# Minibinder mutants against a Cladophialophora 3-oxoacyl-[acyl-carrier protein] reductase

The target is 3-oxoacyl-[acyl-carrier protein] reductase from Cladophialophora.

Target sequence: MRGRGEGCIINIASRAGTVTLPFAGAYSIAKCGLIRATACWQAELEVDGFGDKIHLYALHPGAVKTDMVLPIEDKVKRKYPEITAKWATFQKAFRVRPEVCGQTCAYLSTGRGKVLRGRYWDCEQDIGHVVAAGEEALHGLYDLKVDFLGGLPNDGGTAVATMERQ

Starting minibinder: MEIERERDGGLPFLRRERGDKVVLYLDANMPEEDEDEVRSLAREIVEDGLPFVIINGDGPSERQLELAREIIELIREAS

Co-folded model of the target and the binder:
């Protein structure tokens, strides 16, 4: 079979999937799910032997306004007009940055960002700097996690060794 | 190589001269009647084995996740 090329899959996610945003819960749930799915499916591709050829990314597009209008209901806008007015001003700044997202997609498509495969990325950050840090430095970063109180492990009660940090 | 394609209006399909890459933009807001064609385009791109970029664009929450899952399944079938 001819045609085993490299592939880059960019799922347009959102910072909304990583933070708490009042009145945007359904949107946040979907974006959180996309970030988690990107990580899971990259891990599965690696089990199947394709992890070096096909790279998935969950990308927060930065200040891109087009489809980034939060799906806030009209009744919420009427009840909390000051909050929603600030969002409108903020979204105007988003329109200034569609080129940043496009440049990030181009960068990722070259394969140079492969240390971030399966991870969440924010177009507004310096991707070259982060990639230069290398895969070992990124362990446990740019992915969803729950931090526990002072050294308590997030292991479901099964593994003490995960508390011995190295 | 017969994967250079454009569509007038309707679906965003970016077939560009990026050296050796084929780029496909998936619009998660696409009408249901266009879904079969978009899936066929994605399958063709993956199966042709040329370097590809697939961008799963923002849109309705359930639809975007479903498109992402379908792309992974296509890759596994083509392998």
């Amino acid at each position: 079979m001819r045609g085993r090329g490299e592939g880059c899959i960019i799922n347009i996610a959102s910072r909304a999937g990583t933070v708490t945003l009042p009145f945007a819960g359904a949107y946040s749930i979907a974006k959180c799910g996309l970030i988690r799915a990107t990580a899971c499916w990259q891990a599965e591709l690696e089990v199947d032997g394709f992890g070096d050829k096909i790279h998935l990314y969950a990308l927060h597009p930065g200040a891109v306004k087009t489809d980034m209008v939060l799906p806030i209901e009209d009744k919420v806008k009427r009840k909390y007009p000051e909050i929603t007015a600030k969002w409108a001003t903020f979204q105007k700044a988003f329109r200034v940055r569609p080129e940043v997202c496009g440049q990030t997609c181009a960068y990722l498509s070259t394969g140079r960002g492969k240390v971030l495969r399966g991870r969440y990325w924010d177009c507004e950050q310096d991707i070259g700097h982060v990639v230069a840090a290398g895969e070992e430095a990124l362990h446990g970063l740019y992915d969803l996690k729950v931090d526990f109180l002072g050294g308590l492990p997030n292991d479901g009660g099964t593994a003490v060794a995960t508390m011995e940090r190295q | 190589m017969e994967i250079e394609r454009e569509r007038d209006g309707g679906l965003p399909f970016l077939r560009r001269e990026r050296g050796d890459k084929v780029v496909l933009y998936l619009d998660a807001n696409m009408p249901e009647e266009d879904e079969d064609e978009v899936r066929s385009l994605a399958r063709e791109i993956v199966e042709d084995g040329l370097p590809f970029v697939i961008i799963n664009g923002d849109g309705p929450s359930e639809r975007q996740l479903e498109l992402a899952r379908e792309i992974i399944e296509l890759i596994r079938e083509a392998s």

Every structure and binding outcome here is a model's prediction, and none comes from an assay.

## p.Pro51Ser, p.Asn56Asp, p.Arg76His

Q: How does this mutant compare with the starting design, the first reference?

A: It ranks far worse and yields no reliable bound structure. In the reference, binder Pro51 grazes target Glu6, binder Asn56 on the third strand hydrogen-bonds to target Asn11, and binder Arg76 on the second helix forms salt bridges with target Glu44 and Asp48. Mostly neutral histidine probably suits those acids poorly, though any of the replacements could be responsible.

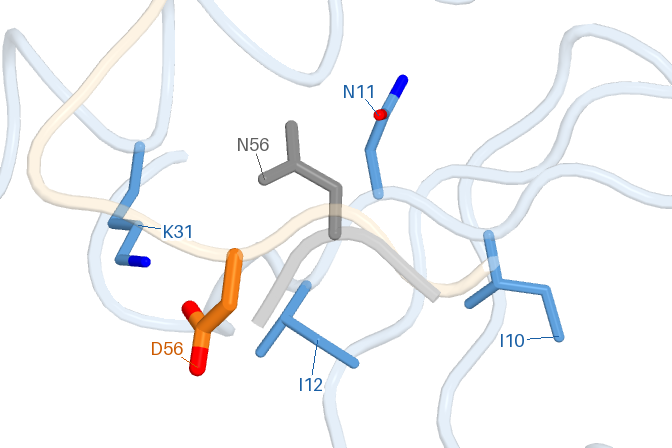
Binder p.Asn56Asp, old side chain gray and new orange, with target Ile10, Asn11, Ile12 and Lys31 in blue. Dashes in these pictures mark polar contacts in a single prediction; a bond that most other predictions lack is treated as absent in the text.

## p.Val53Leu, p.Asn56Ile, p.Ile72Phe

Q: What follows from two replacements on the third strand and one on the second helix?

A: The mutant is superior by the score and becomes the reference. Binder Leu53 reaches target Cys8 and Ile10 as well as Ser109. Binder Ile56 gives up the hydrogen bond to target Asn11 but keeps its backbone pairing with Ile10 and Ile12. Binder Phe72 adds target Leu45 to its contacts with Trp41 and Leu56. Fuller hydrophobic packing may explain the joint gain.

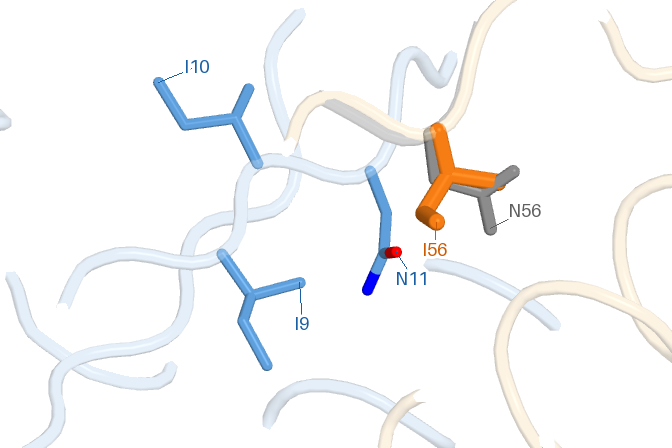
Binder p.Asn56Ile beside target Ile9, Ile10 and Asn11.

## p.Glu2Ala, p.Phe52Leu, p.Ile55Leu

Q: Where does this combination rank?

A: Far worse than the reference, with no dependable placement on the target. Binder Glu2 has no lasting contact to lose. On the third strand, however, Phe52 lies against target Glu6 and Gly7, and Ile55 against target Ile12 and Cys105. Leucine is neither flat like phenylalanine nor beta-branched like isoleucine, so either fit could suffer.

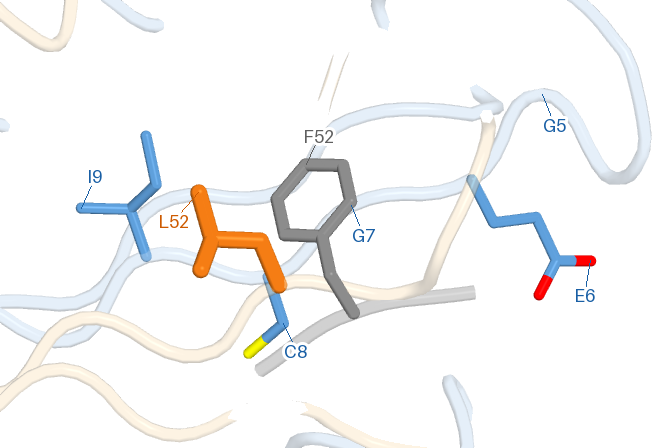
Binder p.Phe52Leu with target Gly5 through Ile9.

## p.Leu50Ile, p.Phe52Met, p.Leu53Phe

Q: How do these replacements around the start of the third strand fare?

A: They are inferior by the score. Binder Ile50 and Met52 keep their predecessors' contacts around target Glu6. Binder Phe53 extends to target Cys105, while binder Ile55 loses that contact. The ring may be displacing its neighbour instead of filling empty space.

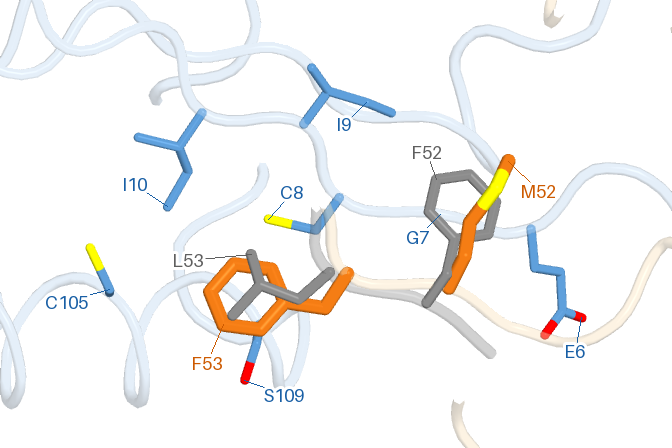
Binder p.Phe52Met and p.Leu53Phe with target Glu6 through Ile10, Cys105 and Ser109.

## p.Leu53Ser, p.Ile56Asn, p.Ala68Gln

Q: What happens with three polar replacements?

A: The mutant ranks far worse. Binder Ser53 hydrogen-bonds to target Ser109 but no longer covers Cys8 and Ile10, and binder Lys21 loses a bond to Ser109. Binder Asn56 regains its bond to target Asn11, which helical Gln68 now touches alongside Trp41. Burying polar groups means stripping away their water, and the new bonds probably cannot repay that cost and the lost packing.

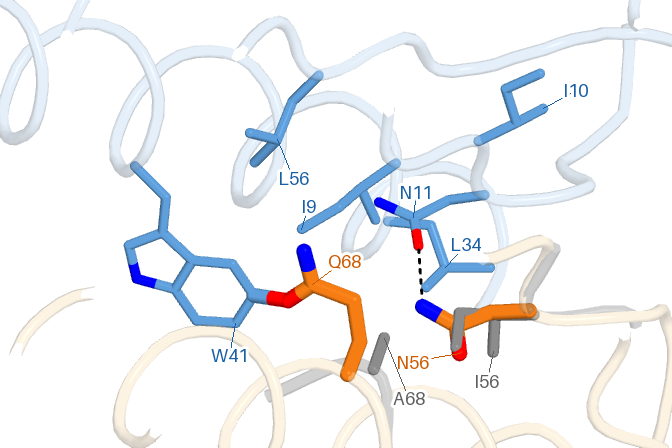
Binder p.Ile56Asn and p.Ala68Gln near target Ile9, Ile10, Asn11, Leu34, Trp41 and Leu56.

## p.Lys21Gln, p.Gly59Ser, p.Glu62Phe

Q: How does the score respond to this trio?

A: The mutant ranks better, and all three replacements carry forward. On the second helix, binder Phe62 rests on target Ile29 and Ala30, where glutamate makes no stable contact. Covering that nonpolar patch is a plausible source of the gain. Binder Gln21, on the second strand, keeps only the bond to the backbone of target Ser109, and loop residue Ser59 brushes target Tyr27, Lys31 and Met68.

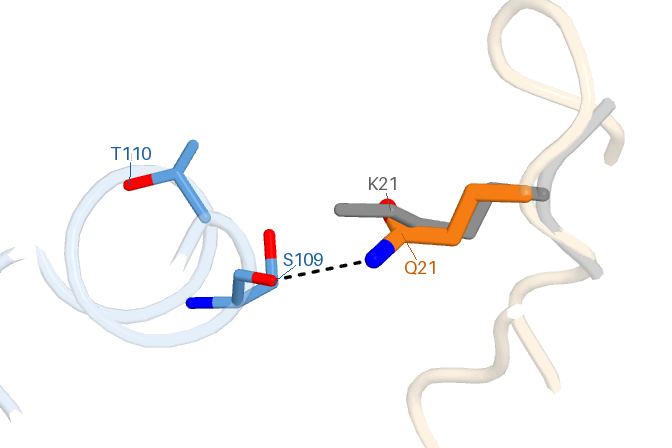
Binder p.Lys21Gln beside target Ser109 and Thr110.

## p.Met1Arg, p.Gln21Asn, p.Asp58Glu

Q: What comes of a new first residue, a shorter amide and a longer acid?

A: By the score, the result is inferior. Binder Arg1 loses methionine's faint contact with the target, and Asn21 seems too short to bond to target Ser109. Binder Glu58, in the loop after the third strand, keeps the salt bridge to target Lys31 and bonds to Tyr27, but leaves Ile12 and Met68. Preserving charge need not preserve fit.

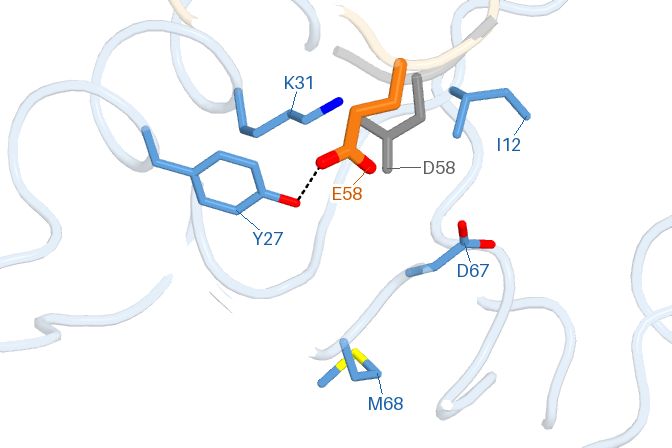
Binder p.Asp58Glu among target Ile12, Tyr27, Lys31, Asp67 and Met68.

## p.Ser59Gln, p.Leu65Tyr, p.Phe72Leu

Q: How do these replacements in and before the second helix compare?

A: They rank far worse. Binder Gln59 only skims target Lys31, and Leu72 touches the same residues as phenylalanine. Binder Tyr65 trades target Leu34 for Ala37 and Trp41, while binder Phe62 loses target Ile29 and Ala30. The bulky tyrosine may unseat that end of the helix, although the smaller Leu72 could also contribute.

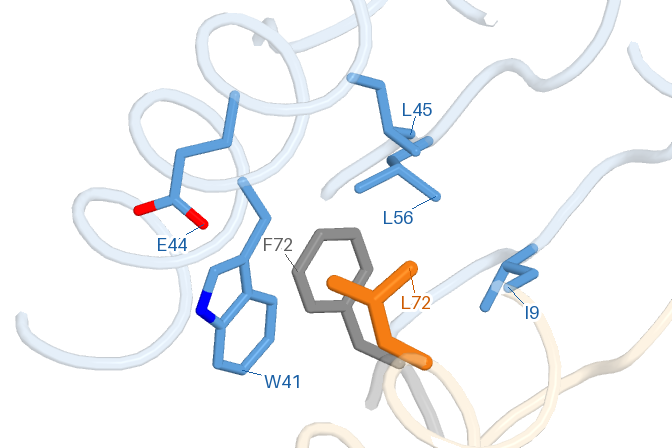
Binder p.Phe72Leu with target Ile9, Trp41, Glu44, Leu45 and Leu56.

## p.Gly57Lys, p.Phe62Leu, p.Ser79Leu

Q: What is the effect of a lysine and two leucines?

A: The ranking is about the same, so the reference stays. Binder Lys57, like the loop glycine it replaces, hardly meets target Ile12. Binder Leu62 keeps target Ala30 but loses Ile29, and terminal Leu79 adds target Ile54 to Phe50. These small packing changes may offset one another or simply matter little.

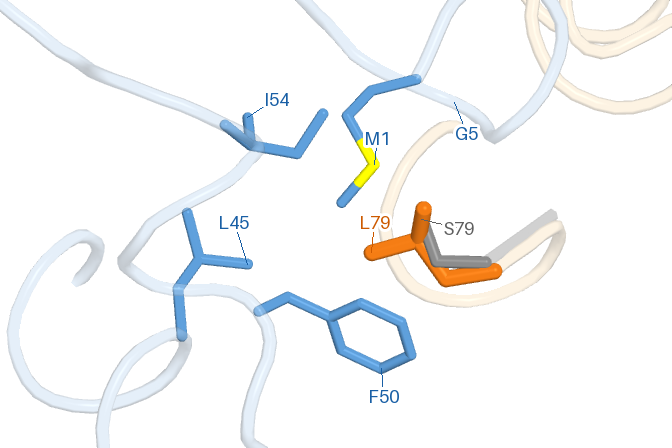
Binder p.Ser79Leu near target Met1, Gly5, Leu45, Phe50 and Ile54.

## p.Gln21Ser, p.Asp58Tyr, p.Ala78Trp

Q: How does a mutant with a serine and two new aromatic rings fare?

A: It is inferior by the score. None of the three new side chains holds a lasting contact. The binder loses the bond from position 21 to target Ser109, along with Asp58's salt bridge to target Lys31 and packing against Ile12 and Met68. Those losses likely explain more than position 78, which is off the interface either way.

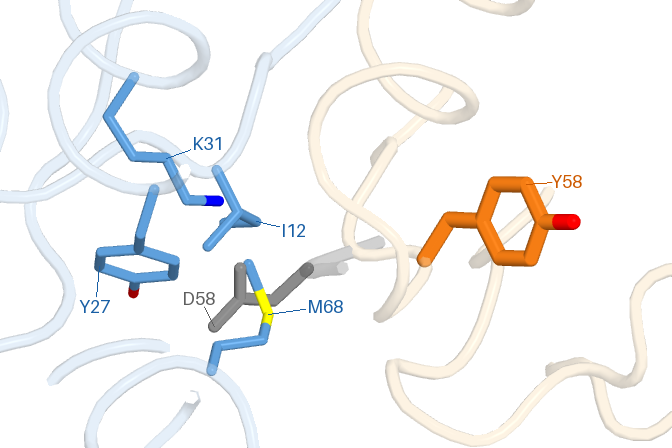
Binder p.Asp58Tyr with target Ile12, Tyr27, Lys31 and Met68.

## p.Ile54Val, p.Pro60Ala, p.Glu73Arg

Q: Where do two smaller side chains and a charge reversal place the design?

A: It ranks far worse. Binder Val54 keeps the backbone pairing with target Cys8 and Ile10, Ala60 retains target Tyr27 but loses Met68, and position 73 stays out of contact. So little change does not explain the drop. Looser core packing or a less rigid loop is possible.

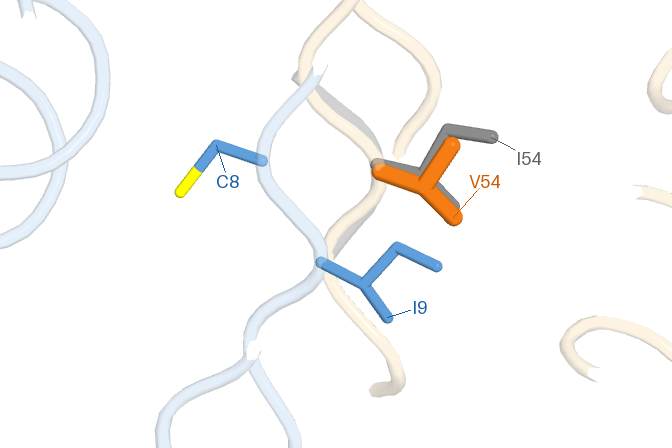
Binder p.Ile54Val beside target Cys8 and Ile9.

## p.Met1Asp, p.Ile55Leu, p.Phe72Ile

Q: What results from replacing the first residue, a strand residue and a helix residue?

A: The score finds this mutant greatly inferior. Binder Asp1 holds no contact, Leu55 keeps target Cys105 but loses Ile12, and Ile72 no longer reaches target Leu45. Packing thins on both strand and helix. Leu55 and a smaller residue 72 each appear in earlier low-ranking mutants, which casts suspicion on both.

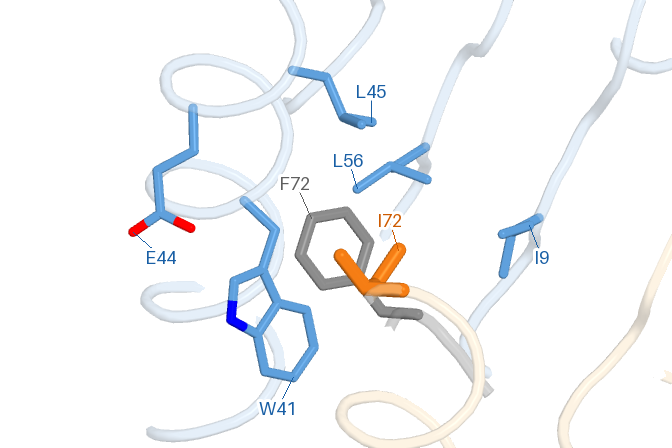
Binder p.Phe72Ile with target Ile9, Trp41, Glu44, Leu45 and Leu56.

## p.Met1Gly, p.Gln64Glu, p.Ser79Leu

Q: How does the design respond when both ends and position 64 change?

A: It ranks far worse, and its position on the target shifts. On the second helix, binder Glu64 forms a salt bridge with target Lys31 but loses the hydrogen bond to the backbone of target Ile12. Glutamine's amide can donate to a carbonyl, whereas a carboxylate cannot. That is the likeliest cause, since binder Leu79 is tolerated earlier and Gly1 forfeits only a faint contact.

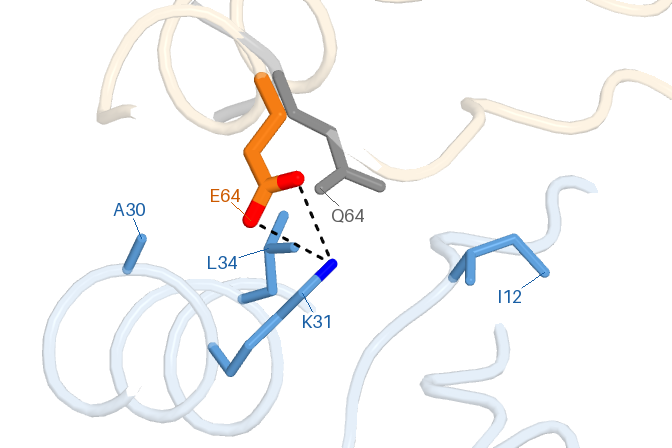
Binder p.Gln64Glu among target Ile12, Ala30, Lys31 and Leu34.

## p.Met1Tyr, p.Glu47Ile, p.Ile55Ala

Q: How does this mutant stand against the reference?

A: It ranks worse. Binder Tyr1 and first-helix Ile47 have no stable contact with the target. Binder Ala55 gives up target Ile12 and Cys105 and merely grazes Ile10, probably leaving a gap. Given the leucine mutants, shape seems to count here as well as size.

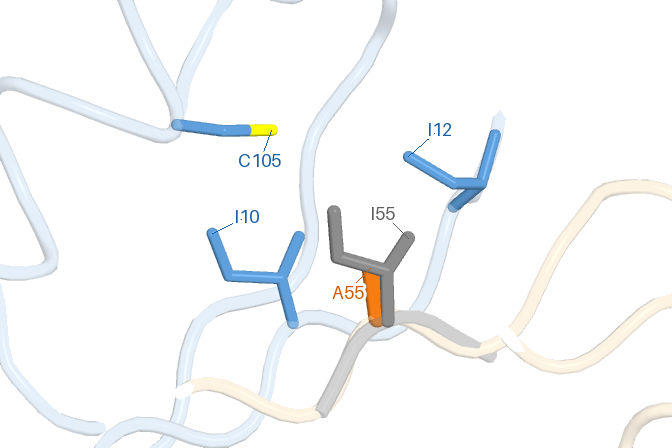
Binder p.Ile55Ala with target Ile10, Ile12 and Cys105.

## p.Glu2Arg, p.Arg18Ile, p.Gly49Glu

Q: What do these three charge changes do?

A: They leave the score about level, and the reference is unchanged. Binder Arg2 and first-strand Ile18 sit clear of the target. In the loop before the third strand, binder Glu49 gains a salt bridge to target Arg4 and a backbone bond to Gly5. Such contacts on a probably flexible, exposed loop may be worth little.

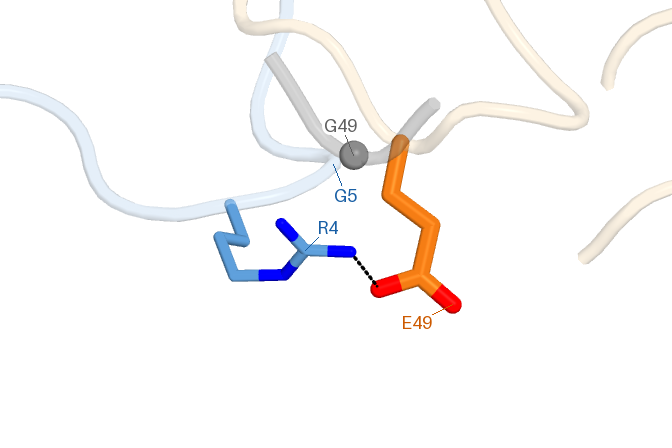
Binder p.Gly49Glu beside target Arg4 and Gly5.

## p.Phe52Trp, p.Ser61Arg, p.Phe62Trp

Q: What happens with two tryptophans and an arginine?

A: The mutant ranks about even and is not carried forward. Binder Trp52 adds a bond to the backbone of target Gly5 and packing against Cys8, Ile9 and Ile54. Binder Trp62 covers target Ile29 and Ala30 as before, while Arg61 loses serine's light touch on Ala30. Both aromatic sites appear to have room, but the extra bulk brings no evident benefit.

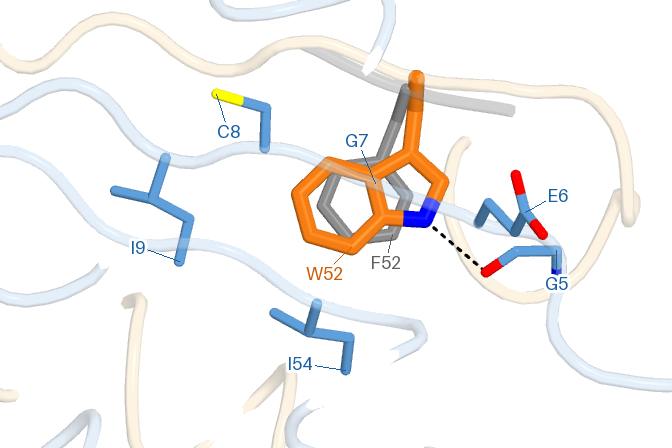
Binder p.Phe52Trp with target Gly5 through Ile9 and Ile54.

## p.Arg18Ile, p.Asn29Ala, p.Ile45Val

Q: How do replacements in the first strand, a loop and the first helix fare?

A: They are superior by the score, and the mutant becomes the reference. None of the new residues contacts the target steadily, and position 18 loses a faint contact with target Ala106. Elsewhere, binder Phe52 and Ile54 gain target Ile9, binder Asp58 bonds to target Tyr27, and binder Ile56 stops packing against target Asn11. The benefit is presumably indirect, perhaps through the binder's own fold.

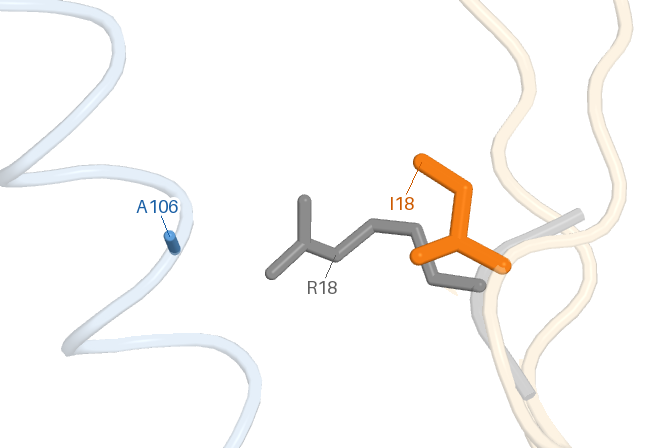
Binder p.Arg18Ile near target Ala106.

## The best design and what the target wants

The last reference is the best overall, ranking far better than the start, with a confidently predicted interface. It carries p.Arg18Ile, p.Lys21Gln, p.Asn29Ala, p.Ile45Val, p.Val53Leu, p.Asn56Ile, p.Gly59Ser, p.Glu62Phe and p.Ile72Phe.

Final sequence: MEIERERDGGLPFLRREIGDQVVLYLDAAMPEEDEDEVRSLAREVVEDGLPFLIIIGDSPSFRQLELAREIFELIREAS

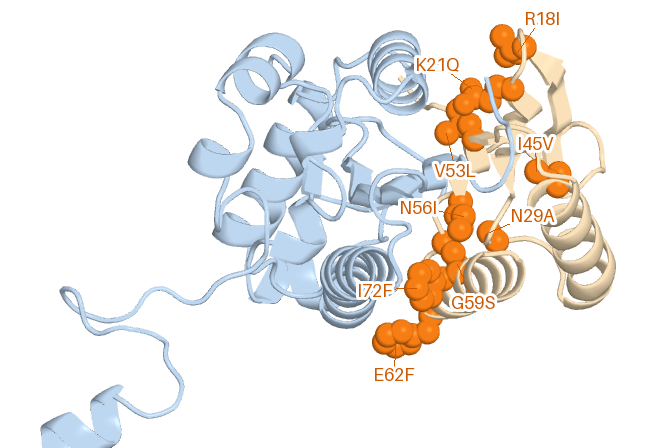
The whole final complex, target pale blue and binder pale orange, with side chains that differ from the start as orange spheres.

Q: What do the predictions favor against this target?

A: They favor a hydrophobic strand at binder positions 52 to 56, paired backbone to backbone with target Glu6 through Ile12. The preferred side chains are an aromatic at 52, leucine at 53 and isoleucine at 54, 55 and 56.

Alongside it, they favor a helix with a nonpolar face. Binder residue 62 covers target Ile29 and Ala30, binder Leu65 meets target Leu34, and binder Phe72 sits against target Trp41, Leu45 and Leu56. The favored polar anchors on the binder are Gln21 for target Ser109, Asp58 for Lys31, Gln64 for the Ile12 backbone and Arg76 for Glu44.

The predictions argue against polar residues at binder positions 53 and 56, leucine or alanine at 55, a smaller residue at 72, tyrosine at 65, larger residues at 58 and an acid at 64. Because every mutant combines three replacements, each of these preferences is an inference.